# Reading the interface between a minibinder and YbeY

The starting design is a helical minibinder of 71 residues that lies across several strands and an adjoining helix of its target, the endoribonuclease YbeY.

Target sequence: MITVEADISDLWPEQSNWEALAQTACQQAVSVSASDFLLAKDYETEISVCFSDNDTVHALNKTWRDKDRPTNVLSFPMMEAEELAEIKNRVGSECLLGDIILAFDVAKKEALEKGISLENHVTHLITHGTLHLLGYDHILDNEAEIMEDLERKALAQLDIPDPYSDHETGKEGLDG

Starting binder sequence: GMRELNRLRDIVRQYLGLPAVDFKAKRLLKRYERIAALDPGSAEFANELRRFRRRVQGLIKRQNRRLRQQQ

Predicted complex (target, then binder):
Amino acid sequence: MITVEADISDLWPEQSNWEALAQTACQQAVSVSASDFLLAKDYETEISVCFSDNDTVHALNKTWRDKDRPTNVLSFPMMEAEELAEIKNRVGSECLLGDIILAFDVAKKEALEKGISLENHVTHLITHGTLHLLGYDHILDNEAEIMEDLERKALAQLDIPDPYSDHETGKEGLDG
Amino acid sequence: GMRELNRLRDIVRQYLGLPAVDFKAKRLLKRYERIAALDPGSAEFANELRRFRRRVQGLIKRQNRRLRQQQ
Repeated sequence: MITVEADISDLWPEQSNWEALAQTACQQAVSVSASDFLLAKDYETEISVCFSDNDTVHALNKTWRDKDRPTNVLSFPMMEAEELAEIKNRVGSECLLGDIILAFDVAKKEALEKGISLENHVTHLITHGTLHLLGYDHILDNEAEIMEDLERKALAQLDIPDPYSDHETGKEGLDG
Repeated sequence: GMRELNRLRDIVRQYLGLPAVDFKAKRLLKRYERIAALDPGSAEFANELRRFRRRVQGLIKRQNRRLRQQQ
């Protein structure tokens, strides 16, 4: 069972139910992943999602990745692949998967540039971040293709259009 | 109970201002305020305290990983 703890900055529009959006995005990302066993009620898994600002994400990007700039989303895994494999065999395991941190102004600007709703774009960013918490990456082209296919699958189940349609594969500006 | 919740809060406060975990420490203190407002005898309080304890353990684990990376 996936439980999302959301912390929502006042920058984020109150008209949207960001906590419910994060819960849905995280569950769908897990459902299409190799770690879908985490959805079973016999497991208890927590994910932290922070709906934050550019300054907070900028400071974290500098601290953890040595990049002195904001980005759209950062992910901080708490579980290694070996640890996930171990808890799969221990029914009733409790785990903290990690944190996902979103930068409001970057996410809003990207949604406007792409001509999509902020909600759909943020759903994609959280799906992307959750896959990072599960150990997926996009450093290599084949890794990027695998990760992008999972993102498409998760979003398609939510009736969200393919974010990688047209010309771009494996070189999207998403961080993680 | 409430004694453990306050003990965990005091642990979290020690992580304020540490660059790698300051954001998480601040979020945990906001969560503390919500839990502290619950009836300490309720099932909701017990569940929230258990989750809070796990999050504080995660905060400590994250800071310890950062220190190892700096060595």

The binder's second and third helices offer arginines and lysines to acidic target residues, including D7, E44, E46, E94 and D99. Binder F23 rests against the target's L60 and I101, while binder A20, in the preceding loop, meets the target's W64. All structures and effects described here come from computation, with no experimental measurement. Each mutant is made from, and compared with, the best design so far.

## The third helix and the loop

What does R62V, in the binder's third helix, do to binding? Predicted affinity stays about the same. The arginine lies against the target's W64, F76 and M78, hydrogen-bonds to the F76 backbone and forms a salt bridge with D99. Valine keeps only the packing with W64 and M78, which suggests that the polar contacts bring little net benefit here.

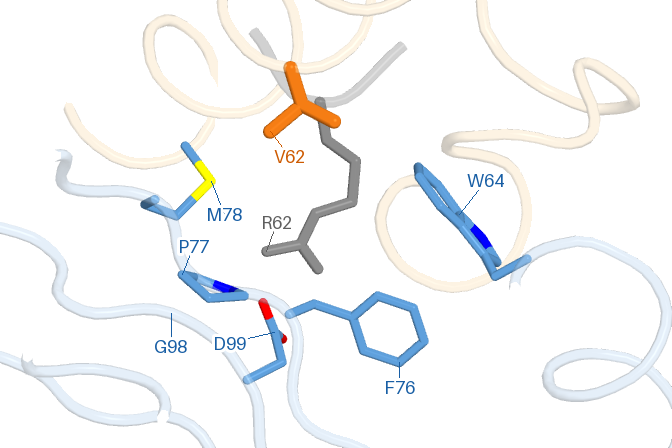
R62V is shown with the old side chain in gray, the new one in orange and target residues, including W64, F76, M78 and D99, in blue. In every panel, a dashed line is a polar contact in that particular model; the text follows the consensus of the predictions, so the two can differ.

How does the binder's loop respond to P19S? The modelled interface is essentially as good as before. Proline only grazes the target's L60 and T63, and the more flexible serine grazes T63 alone, so little contact is at stake. Elsewhere, binder R54 loses its salt bridge to target E46 at no evident cost.

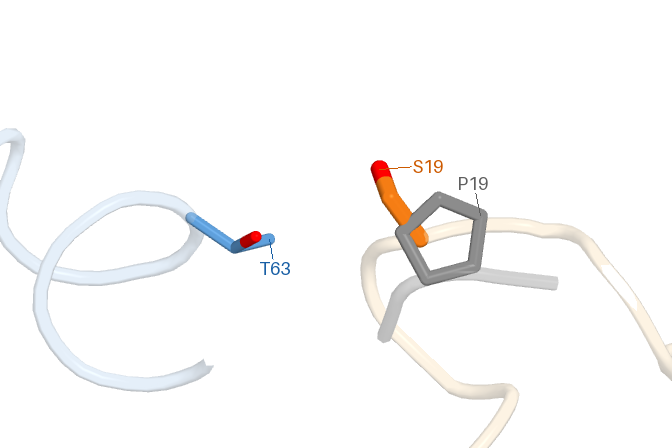
P19S is shown beside target T63.

What follows from R54N, in the third helix? By the model, this mutant is about as likely to bind as the start. Arginine pairs with the target's E44, E46 and E94, whereas neutral asparagine just hydrogen-bonds to E94. Surface salt bridges compete with water, which may be why they can be given up so cheaply.

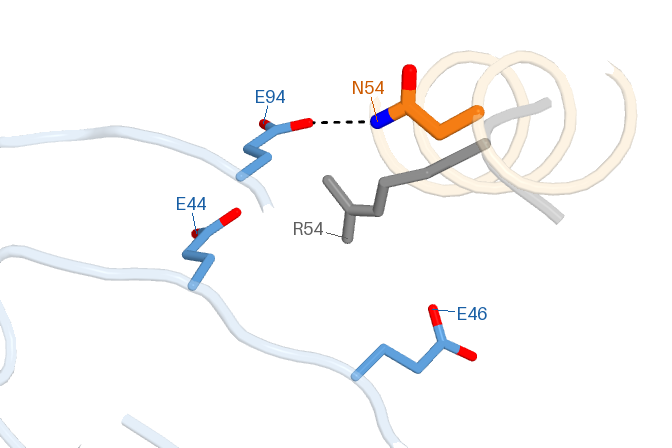
R54N is shown with target E44, E46 and E94.

And R65P, farther along that helix? Predicted binding hardly changes. The arginine hydrogen-bonds to the backbone of target P77 and forms salt bridges with E80 and E83, while proline makes no lasting contact. Proline also tends to disrupt helices, so the contacts do not explain this tolerance, though a position near the chain's end may be forgiving.

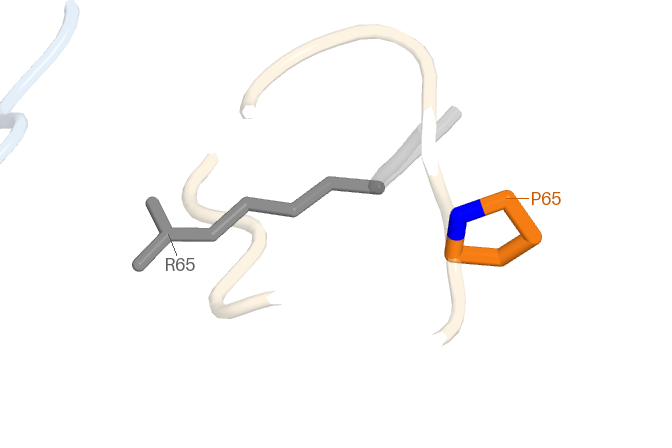
R65P is shown with the old binder laid onto the new pose and no target residue near enough to draw.

Does a nonpolar side chain, as in R54M, make a difference? The model predicts no real change in affinity. Methionine exchanges the arginine's salt bridges for packing against the target's E94 and C95. Charged, polar and nonpolar residues thus fare alike at position 54, and the start remains the best design so far.

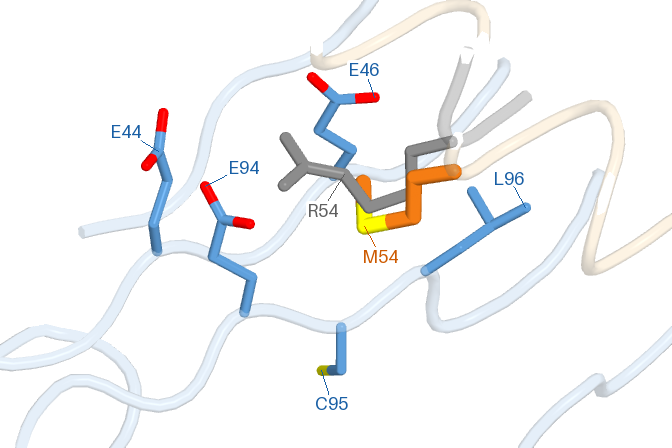
R54M is shown with target E44, E46, E94, C95 and L96.

## The second helix and the loop before it

What happens with R27F, in the binder's second helix? This substitution is predicted to boost binding. Arginine forms a salt bridge with target D7, hydrogen-bonds to S48 and the E5 backbone, and leans on D7 and C50. Phenylalanine instead lies across E5, A6, D7 and S48. Even an acidic strand offers carbon atoms for a flat ring to cover, which may account for the gain. R27F is carried forward.

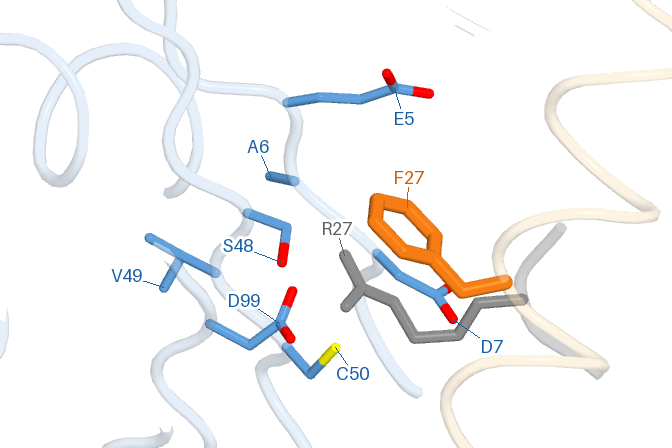
R27F is shown among target residues including E5, A6, D7, S48 and C50.

How does A20Y fare in the loop? The modelled interface deteriorates. Alanine sits against target W64 and hydrogen-bonds to it through the binder's backbone. Tyrosine still touches W64, but that bond disappears, as does the one from binder R66 to the backbone of target T63. The larger side chain probably keeps the loop from settling close, and alanine stays.

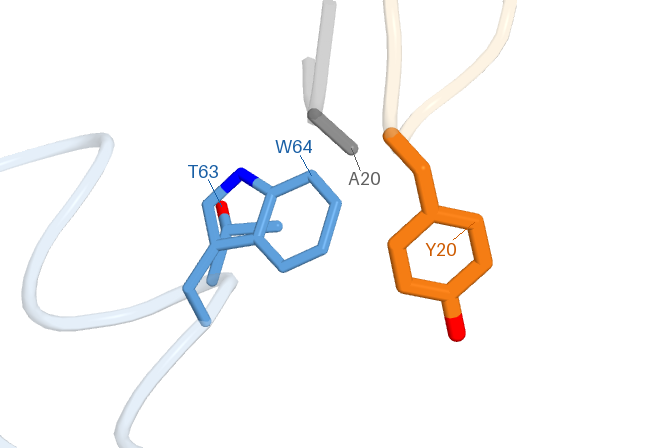
A20Y is shown with target T63 and W64.

What if the ring at position 27 becomes an amide, in F27Q? Predicted affinity holds roughly level. Phenylalanine's broad contact with the target's strands shrinks to D7, which glutamine both touches and hydrogen-bonds to. Binder R54 also shifts its packing from target E94 to C95. A polar contact can apparently stand in for the ring, but without a clear gain F27 is kept.

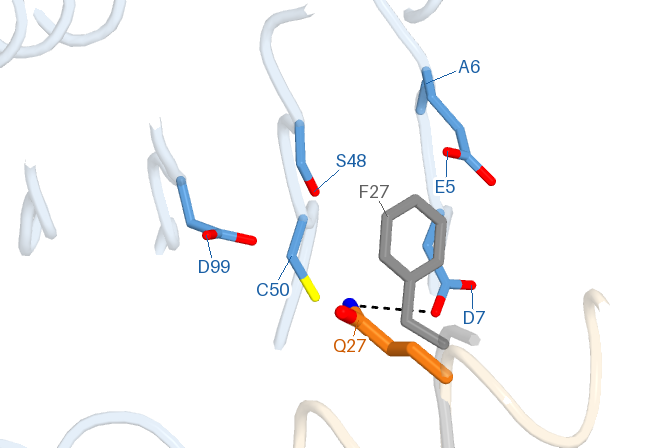
F27Q is shown with target residues including E5, A6, D7 and S48.

What comes of exchanging one hydrophobic residue for another in the second helix, with F23I? The mutant is less likely to bind, by the model. Phenylalanine nestles among the target's C50, L60, F76 and I101. With isoleucine the binder cannot be placed reliably, so its contacts are unknown. A shorter, branched side chain plausibly fails to fill this nonpolar site, and F23 is retained.

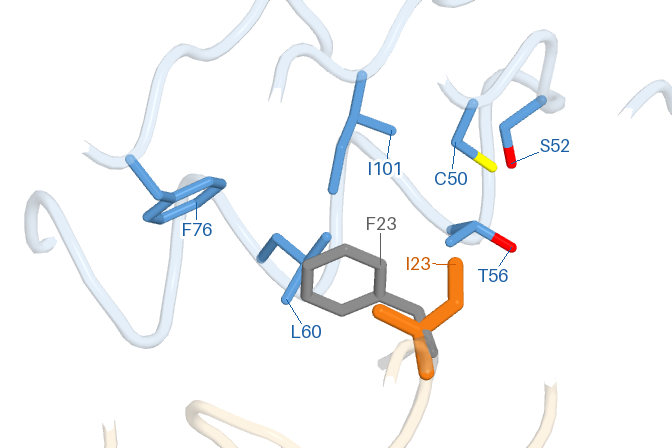
F23I is shown with target residues including C50, L60, F76 and I101.

Where does A20L, an aliphatic substitution in the loop, leave the design? It is predicted to impair binding. Alanine's close approach to target W64 gives way to an arrangement too uncertain to read contacts from. Since leucine and tyrosine both fall short, size seems the likeliest problem, and A20 stays.

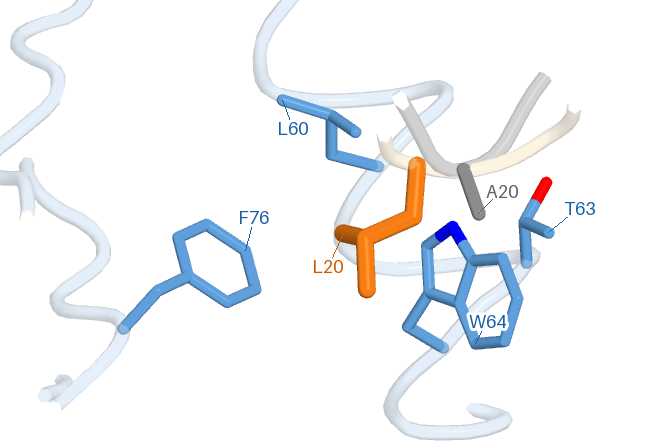
A20L is shown with target L60, T63, W64 and F76.

## The third helix along W64 and the strands

What is the effect of R66W, near the end of the third helix? Predicted affinity increases. Both residues touch target T63 and hydrogen-bond to its backbone, but tryptophan also packs against W64, which the arginine does not do in the best design so far. Binder P19 settles onto T63 as well. The broad indole ring probably covers this part of the target's helix more fully, and R66W joins R27F.

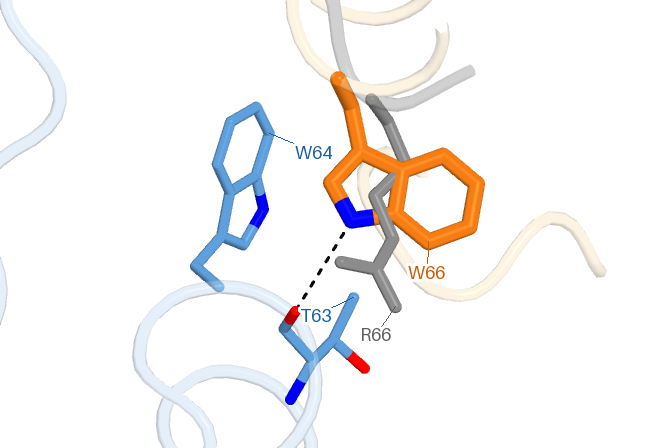
R66W is shown with target T63 and W64.

One helical turn earlier, what does R62M do? The modelled interface improves greatly. Methionine keeps the packing against the target's W64 and F76, while giving up the M78 contact, the hydrogen bond to the F76 backbone and the salt bridge with D99. Binder R54 also loses its pairing with target E46.

Contacts alone do not explain the gain. A reasonable inference is that a flexible nonpolar chain fits between these aromatic residues without the cost of stripping water from a charge. Valine, which made no difference, does not reach F76, although it was tried in a different background. R62M is carried forward.

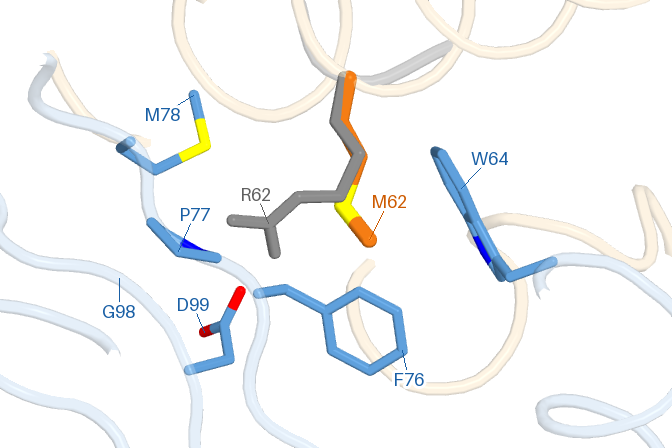
R62M is shown with target residues including W64, F76, M78 and D99.

How about R55A, in the middle of the same helix? It is predicted to improve binding. Arginine lies against the target's E5 and L96, pairs with E46 and hydrogen-bonds to S48, whereas alanine merely brushes E46 and L96.

Other binder residues adjust: R51 moves its salt bridge from target E44 to E5, and M62 gains contact with target M78, while P19 and F27 lose their packing on target T63 and S48, respectively. Removing a bulky charge may ease crowding among the binder's arginines, but the cause is uncertain. The best design so far now includes R55A.

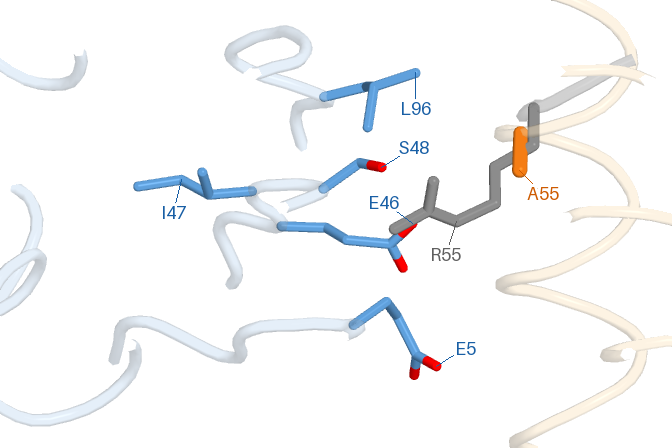
R55A is shown with target residues including E5, E46, S48 and L96.

Does Q69R, close to the binder's C-terminus, alter the picture? Binding is predicted to be much the same. Glutamine and arginine both rest against target W64, and the added charge finds no acidic partner, so Q69 stays.

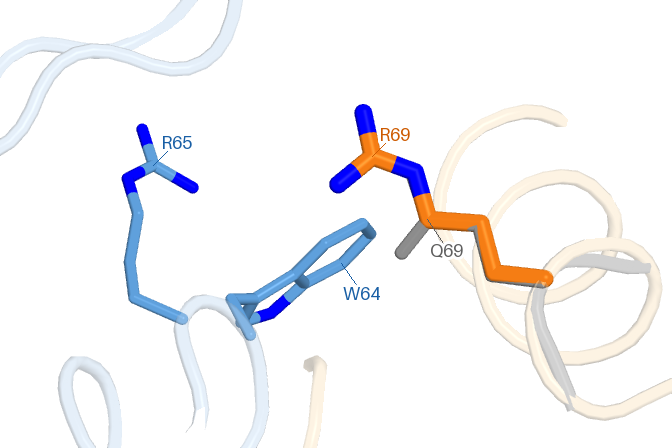
Q69R is shown with the target's W64 and R65.

## Beside the target's D7 and T63

What does F27R, which restores the starting residue, do in this background? The modelled interface neither improves nor deteriorates appreciably. Phenylalanine covers the target's E5, A6 and D7, while arginine touches D7 and hydrogen-bonds to S48. The ring's earlier advantage therefore seems to depend on its surroundings, perhaps because its own contact with S48 was lost with R55A. F27 is retained.

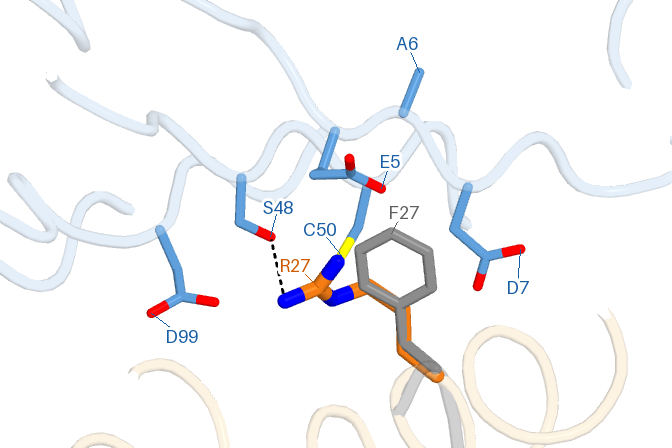
F27R is shown with target residues including E5, A6, D7 and S48.

What does P19L bring to the loop? Predicted affinity is about unchanged. Like proline, leucine only skims the target's L60 and T63. Binder F23 loses contact with target C50, and binder M62 with target M78, without a clear penalty. As with serine, position 19 looks peripheral, and proline stays.

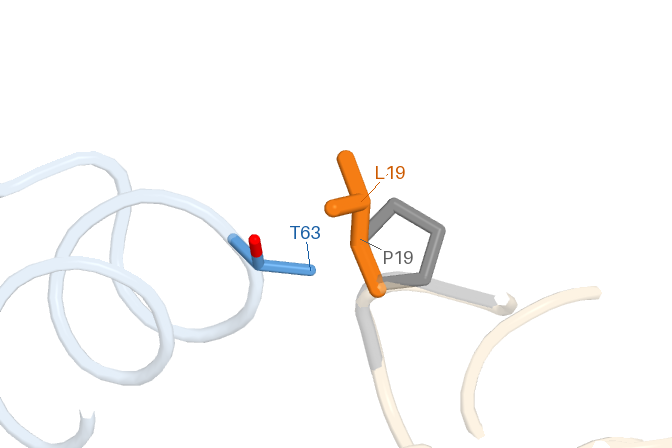
P19L is shown beside target T63.

## The interface as a whole

The best design overall is R27F+R55A+R62M+R66W. Its interface is modelled with confidence, and it is predicted to bind far better than the start.

Its sequence: GMRELNRLRDIVRQYLGLPAVDFKAKFLLKRYERIAALDPGSAEFANELRRFRRAVQGLIKMQNRWLRQQQ

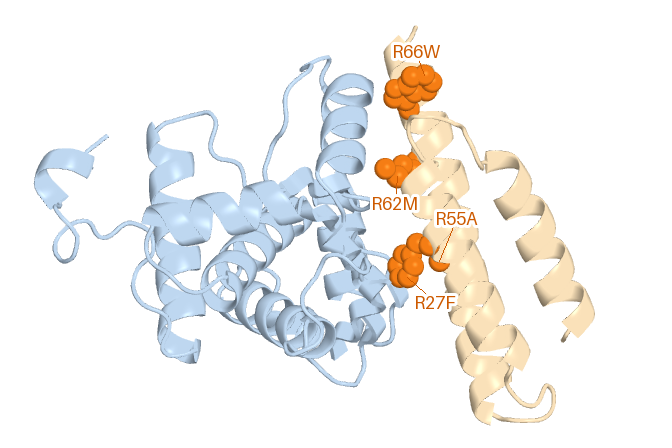
The whole complex is shown with the target in pale blue, the binder in pale orange and the side chains that differ from the start as orange spheres.

Against YbeY, the predictions favor a well-fitted nonpolar center around the target's L60, W64, F76 and I101. On the binder, that means phenylalanine at 23, a flexible hydrophobic methionine at 62 and a broad tryptophan at 66. Position 20 does best with a small alanine, whose backbone can bond to target W64, and alanine is also preferred to arginine at 55. Phenylalanine suits 27, although glutamine and arginine match it in some backgrounds.

Around this center, binder K24, K30, R31, R34, R50, R51 and K61 complement the target's acidic residues, though their individual contributions are untested. Positions 19, 54, 65 and 69 tolerate the substitutions tried. The predictions argue against adding bulk at 20, trading the ring at 23 for a smaller branched chain, or keeping an arginine at 55 or 62 simply because it forms a salt bridge.